A protein surface that mixes oily side chains with polar and charged groups poses a chemical problem: a binder must cover the oily parts while repaying the hydrogen bonds lost when water is pushed aside. Here the surface belongs to a DJ-1/PfpI family protein from Pseudomonadota, and the binder is a nanobody. Every structure and every effect on binding below is a computer prediction, not a measurement.

Target sequence: MKLSDVLADGFDAIFYPGGHGPLWDLAEDADSKSLIETFASSDRLVGAVCHAPAVFRHTEGADGKPLVSGKTVTGFINTEEEGVSLTDVVPFLVEDMLKSNGGDYKKGDDWASFVVTDGKLVTGQNPTSSEDAAKKLLALI

Starting nanobody: QVQLQESGGGLVQAGGSLRLSCAASGSISSIYGVTWYRQAPGKQREWVATMYPPGYVDYASSVEGRFTLSRDNAKNTVYLQMNSLKPEDTAVYYCNLGERYRHYWGQGTQVTVSS

In silico complex, binder last:
Amino acid sequence: MKLSDVLADGFDAIFYPGGHGPLWDLAEDADSKSLIETFASSDRLVGAVCHAPAVFRHTEGADGKPLVSGKTVTGFINTEEEGVSLTDVVPFLVEDMLKSNGGDYKKGDDWASFVVTDGKLVTGQNPTSSEDAAKKLLALI
Amino acid sequence: QVQLQESGGGLVQAGGSLRLSCAASGSISSIYGVTWYRQAPGKQREWVATMYPPGYVDYASSVEGRFTLSRDNAKNTVYLQMNSLKPEDTAVYYCNLGERYRHYWGQGTQVTVSS
């Protein structure tokens, strides 16, 4: 299911599955940013795995600071990006972006399932983490 | 020493298909991923597709639905099946195998799609 198929007002949660696409499109998409900020401001669940935490690049919390600032988060780690040979190709590194936005970035071993939760924000490190992240998100509804 | 050999390129008419192969020789015990790139003359290198260690495959939007990346572990070979080819797919295609801190490149194979 594509992100654009999600109706904000009918749902308790939004989940951004992985893939490199968000780095070039959704991270800069004003509709995506607005949707995330709506879910966060209405105390609803937001989940993202792998590269999808790129969608948080420009999102803000109610205080005008980056949404991830001060929150425990994870995403595709720099060593995993290097391991797929895309460090010099992607417009930015997810790990670096989350840190520079003030996130309390956590990571596990390369390719191991690793999911963190901070309130209503659920993030997973890599594709191996996708099922656990989705289950964690659903359990919080 | 790991060596990569791309093959399967050629000249094809628009709407046609090609299957590229990327065969690795030597010992590769800790491959994190397999990535295909392409580069047209005078343009920047463009990411095409990546297979991650668990087997998940990610595609650039320009090729999604038309290209399929697959792997034959017994032959230590990766395939890029390219269907519904367009003139804009014309490029030299490169296979890259990534270890954590090392990368192995092939020489590239030319794909030319005529209108």

Residues are numbered sequentially along each chain, without an antibody numbering scheme. All replacements are in the binder, and each trial is made on the running best. At first that is the starting design, which the prediction cannot place reliably on the target.

Q: Does P to V at position 54 weaken or strengthen the binder's grip?

A: Neither; the predicted grip is essentially unchanged. Valine frees the backbone of the CDR2 loop from proline's ring, but neither version settles on the target, so there are no contacts to compare. P54 stays.

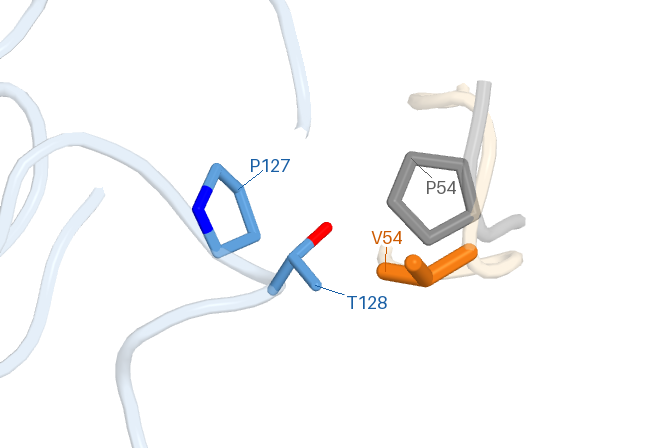
P to V at position 54 near target P127 and T128, with the old side chain gray, the new one orange and target residues blue. Each close-up shows one of several predicted models, with close polar atoms joined by dashes; the discussion ignores those that don't recur across predictions.

Q: Would I to S at position 31, T to L at position 35 and E to S at position 99 together hurt the grip?

A: No, they are predicted to improve it, and this becomes the running best. A defined complex appears. In CDR1, L35 rests against target S85 and L86, a natural place for an oily side chain, while S31 makes no lasting contact. In CDR3, S99 grazes target E82 and G83, so removing the glutamate may relieve repulsion from E82. This trial cannot divide the credit among the three.

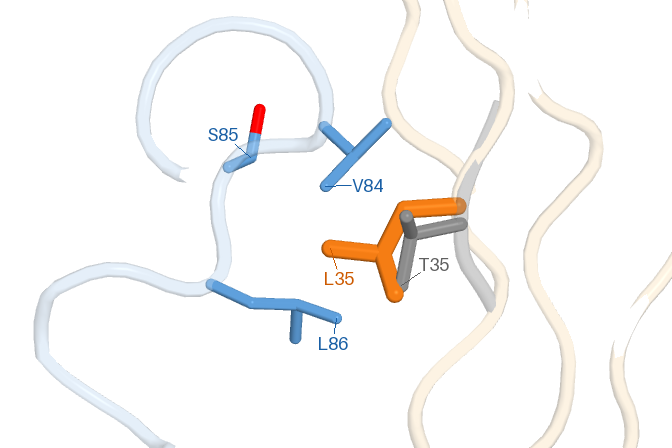
T to L at position 35, beside target V84, S85 and L86.

Q: What is the likely effect of D to E at position 58, G to S at position 98 and R to H at position 100?

A: Likely a large loss in binding, with no reliable placement left. Binder D58 in CDR2 lies against target G19 and hydrogen-bonds to H20, including its backbone. In CDR3, G98 skims target G83 and S85, and R100 forms a salt bridge with target D110. Glutamate may overreach, serine may crowd, and histidine is shorter than arginine and mostly uncharged. Any could be responsible, and none is kept.

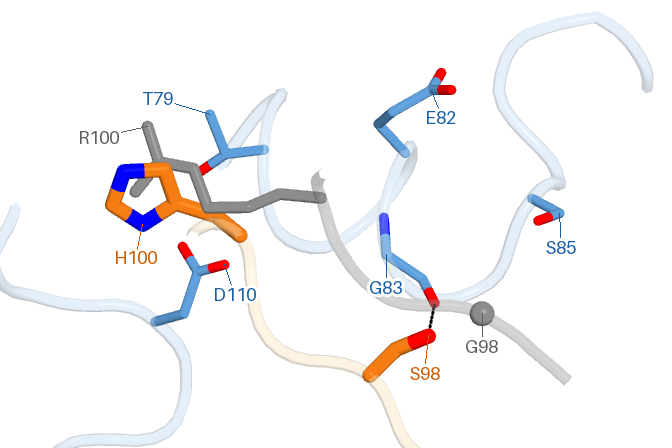
R to H at position 100 and G to S at position 98, with target T79, E82, G83, S85 and D110.

Q: Does P to M at position 53 undermine the running best?

A: Yes, predicted binding falls sharply and the placement becomes uncertain. Binder P53 in CDR2 sits against target W111, and proline rings pair well with aromatic faces. Methionine is also hydrophobic, but its flexible chain probably preserves neither that fit nor the loop's shape. P53 stays.

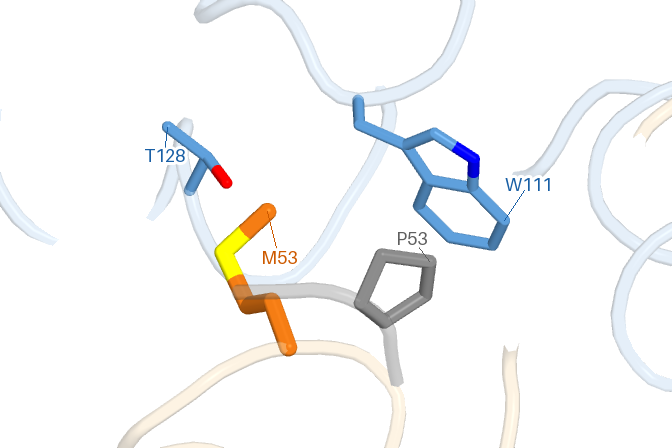
P to M at position 53, laid onto the earlier design's pose, near target W111 and T128.

Q: I only have budget for variants that improve binding. Does R to Y at position 100 qualify?

A: It doesn't; predicted binding drops steeply, and no dependable complex forms. Binder R100 lies along target T79 and pairs its positive charge with D110. Tyrosine offers bulk but no charge, which suggests that the salt bridge, or the reach of arginine, matters. R100 stays.

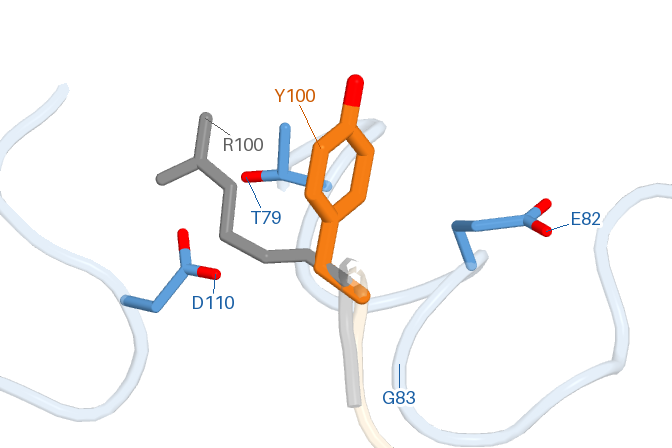
R to Y at position 100, with target T79, E82, G83 and D110.

Q: Are Y to H at position 52, N to R at position 96 and R to K at position 100 likely to strengthen binding?

A: No, they probably weaken it greatly, leaving no trustworthy placement. Binder Y52 in CDR2 hydrogen-bonds to target H20 and nestles among H20, H51, F76, V84, W111 and P127, a space histidine may underfill. Binder N96 in CDR3 hydrogen-bonds to target S85, and arginine is much longer. Lysine at position 100 keeps the charge but lacks arginine's broad, flat tip. The cause is not isolated, and all three are dropped.

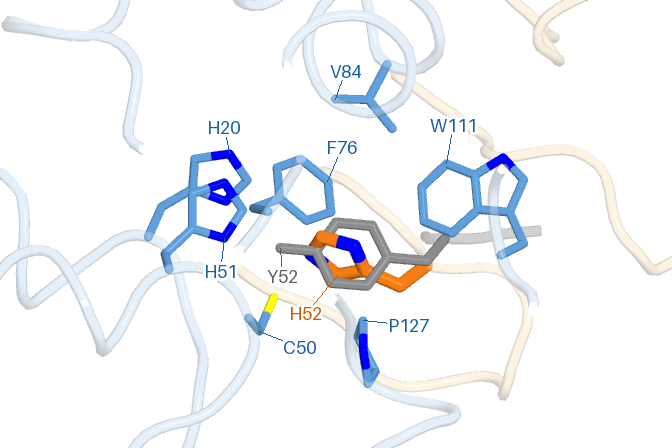
Y to H at position 52, among target H20, C50, H51, F76, V84, W111 and P127.

Q: Does S to H at position 99 weaken or strengthen the grip?

A: It weakens the predicted grip severely, and the complex loses definition. Binder S99 only brushes target E82 and G83, but a light contact need not mean spare room. A ring may be too bulky so near the target's helix. S99 stays.

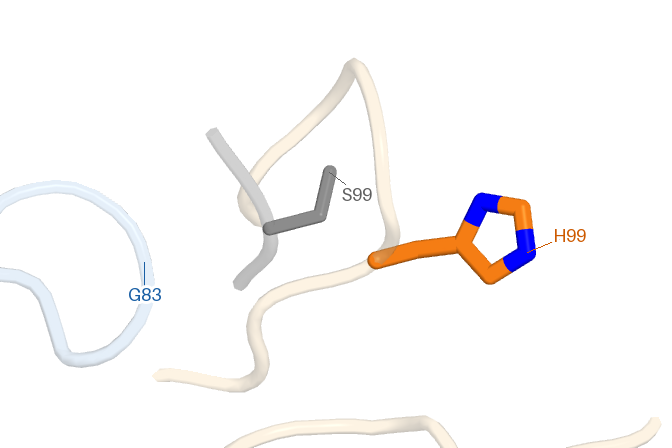
S to H at position 99, laid onto the earlier design's pose, near target G83.

Q: Would D to T at position 58 hurt the grip?

A: Yes, it is expected to weaken binding greatly, with no settled position for the binder. The carboxylate of binder D58 suits the hydrogen-bond donors of target H20, beside G19. Neutral, branched threonine probably cannot reproduce that arrangement. Together with the earlier glutamate variant, this hints that both charge and length count. D58 stays.

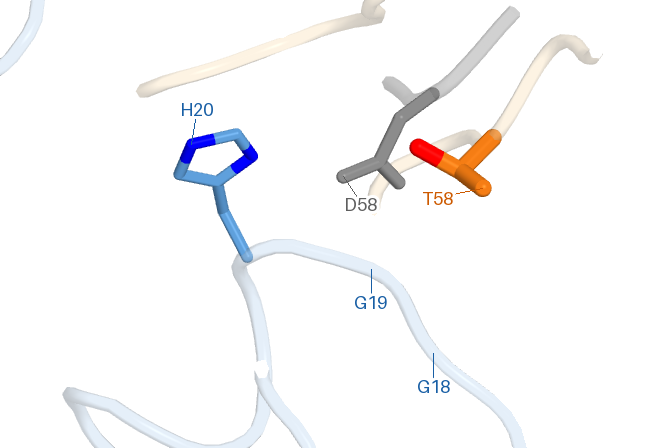
D to T at position 58, beside target G18, G19 and H20.

Q: What is the likely effect of T to P at position 50?

A: Likely a gain in binding, and the variant becomes the running best. At this CDR2 position, threonine touches target V84, whereas proline touches both V84 and L86. Trading a hydroxyl for a nonpolar ring plausibly suits these two oily residues. The gain comes even though binder P54 loses contact with target W111.

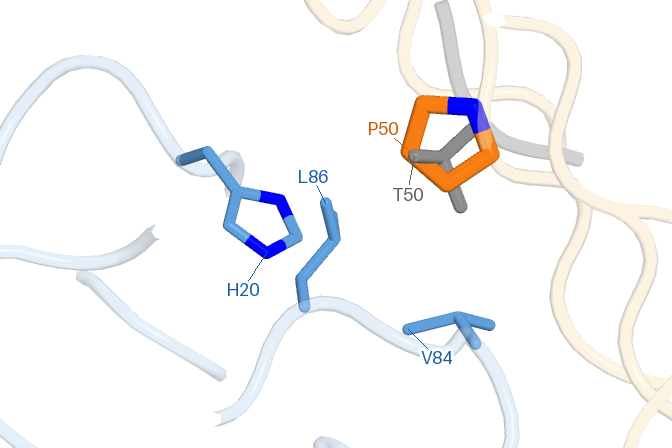
T to P at position 50, with target H20, V84 and L86.

Q: Does N to R at position 96 undermine the running best?

A: No, it keeps pace in predicted binding. Arginine leans on target S85 where asparagine makes a hydrogen bond. Binder H103 loses its contacts with S85, while binder S31 gains a backbone hydrogen bond to target W111, so the changes may cancel. This points suspicion toward the other two replacements that accompanied R96 earlier, although the running best has since changed. N96 stays.

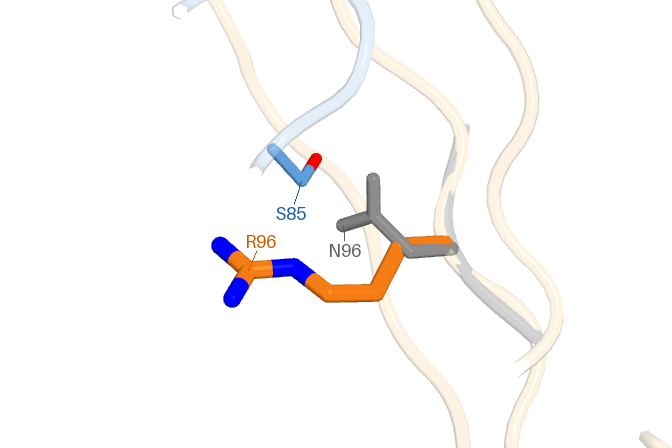
N to R at position 96, beside target S85.

Q: Do P to T at position 50, Y to F at position 56 and S to Y at position 99 qualify as an improvement?

A: They don't; predicted binding plunges and the placement is no longer reliable. Threonine undoes the proline that touches target V84 and L86. Phenylalanine removes the hydroxyl from binder Y56 in CDR2, which rests on target P127. Tyrosine puts a ring near target E82 and G83, echoing the histidine at position 99, but its share of the loss is unknown. None is kept.

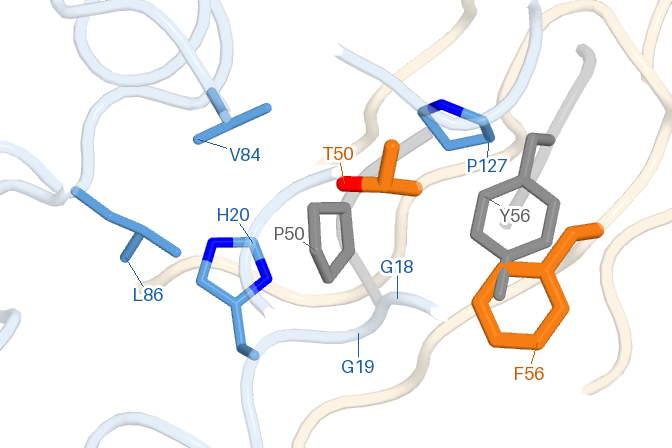
P to T at position 50 and Y to F at position 56, with target G19, H20, V84, L86 and P127.

Q: Is V to P at position 57 likely to strengthen binding?

A: Yes, the predicted gain is large, and this becomes the running best. Neither residue holds a contact with the target, so proline may act indirectly by shaping CDR2. Binder Y52 picks up contact with target H51, and binder Y56 reaches target T128. Meanwhile, binder P50 eases off target V84, and binder D58 gives up one hydrogen bond to target H20 but keeps the one to its backbone.

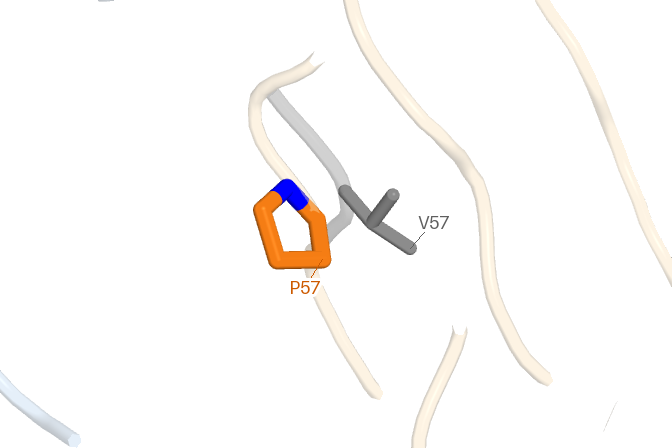
V to P at position 57, with no target residue close enough to be drawn.

Q: Does Y to P at position 52 weaken or strengthen the grip?

A: It greatly weakens the predicted grip. Proline still touches target V84 and W111, but loses tyrosine's hydrogen bond to H20 and its contacts with H51, F76 and P127. The binder shifts, parting its W47 from target L86 and breaking hydrogen bonds from its R100 to target T79 and its H103 to target E82. Y52 appears to anchor the whole interface, and it stays.

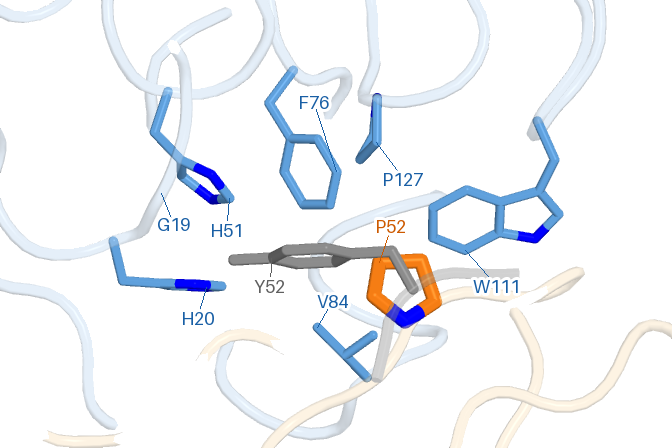
Y to P at position 52, among target G19, H20, H51, F76, V84, W111 and P127.

Q: Would G to A at position 33, P to T at position 50 and H to Q at position 103 hurt the grip?

A: Yes, they are predicted to weaken it considerably. A33 in CDR1 and T50 both press on target V84, which glycine and proline only skim, and binder D58 recovers a hydrogen bond to target H20. In CDR3, Q103 keeps histidine's hydrogen bonds to target S85 and the E82 backbone but loses the ring's snug fit against them. These mixed changes do not clearly explain so large a loss. All three are dropped.

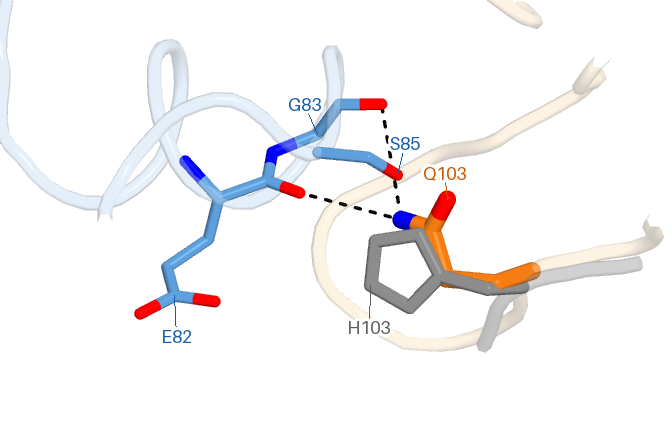
H to Q at position 103, with target E82, G83 and S85.

Q: What is the likely effect of H to E at position 103?

A: Likely a large loss in binding. Glutamate keeps the hydrogen bond to target S85, but loses the one to the E82 backbone and the close fit against both residues. A carboxylate cannot donate to a backbone carbonyl, and target E82 may repel it. Since the glutamine variant also loses the fit, the ring itself may matter. H103 stays.

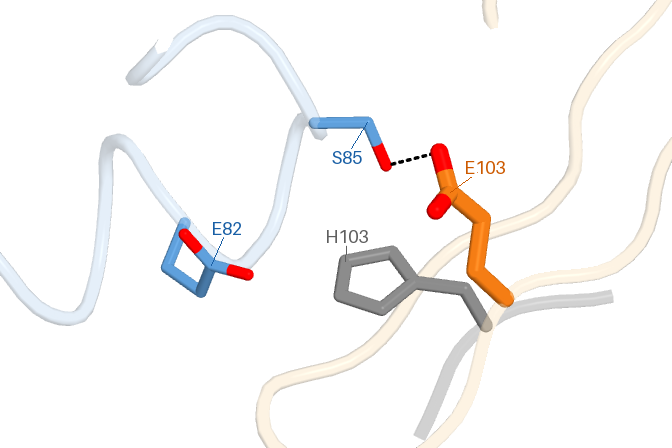
H to E at position 103, beside target E82 and S85.

Q: Does S to E at position 99 undermine the running best?

A: Yes, predicted binding declines. The restored glutamate grazes target E82 and G83 just as serine does, but neighboring binder R100 loses its hydrogen bond to target T79. Added bulk, or negative charge near E82, may disturb the loop. This suggests that serine contributes to the earlier three-part gain, and it stays.

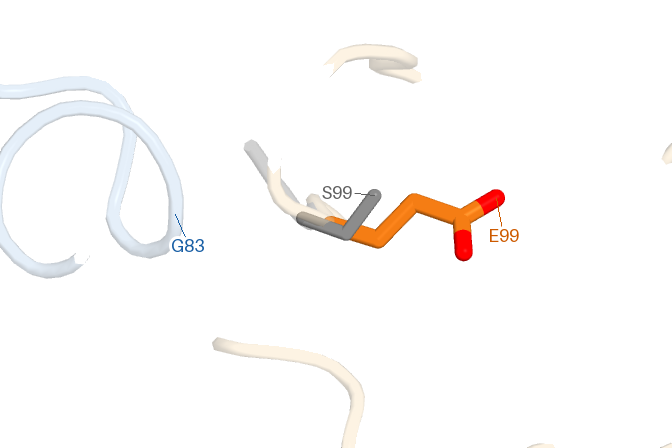
S to E at position 99, near target G83.

Q: Does M to G at position 51 qualify as an improvement?

A: It doesn't; predicted binding falls heavily, and the binder has no reliable placement. Binder M51 has only glancing contact with target V84, too little to explain the loss. Glycine may instead remove internal support and loosen CDR2 right beside Y52. M51 stays.

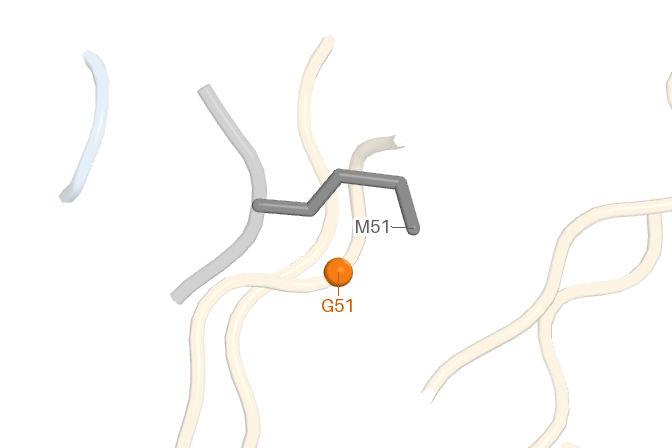
M to G at position 51, laid onto the earlier design's pose, with no target residue close enough to be drawn.

The best design overall carries I to S at position 31, T to L at position 35, T to P at position 50, V to P at position 57 and E to S at position 99. Its interface is confidently modelled, and its predicted binding is far better than that of the start.

Final nanobody: QVQLQESGGGLVQAGGSLRLSCAASGSISSSYGVLWYRQAPGKQREWVAPMYPPGYPDYASSVEGRFTLSRDNAKNTVYLQMNSLKPEDTAVYYCNLGSRYRHYWGQGTQVTVSS

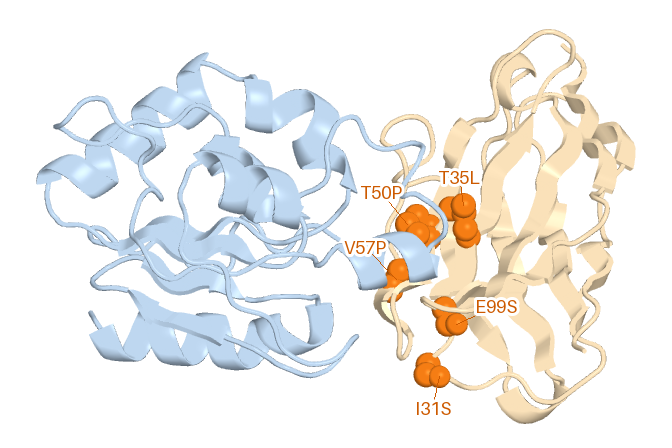
The whole final complex, with the target pale blue, the binder pale orange and side chains that differ from the start as orange spheres.

For this target, the predictions favor a tyrosine at binder position 52, filling the largely aromatic pocket and hydrogen-bonding to target H20. Around it, nonpolar surfaces meet: binder P53 on target W111, binder Y56 on target P127 and T128, binder L35 on target L86, and framework W47 on target H20, W24 and L86. Prolines at positions 50 and 57 and methionine at position 51 seem to support this arrangement despite little direct contact.

At the polar positions, the predictions favor aspartate at 58 for the target H20 backbone, arginine at 100 for target T79 and D110, and histidine at 103 for target E82 and S85. Asparagine at 96 also bonds to target S85, though arginine is tolerated there. They favor a small, neutral residue at 99, and argue against acids near target E82, shrinking the tyrosine at 52, removing the charges at 58 or 100, and loosening CDR2.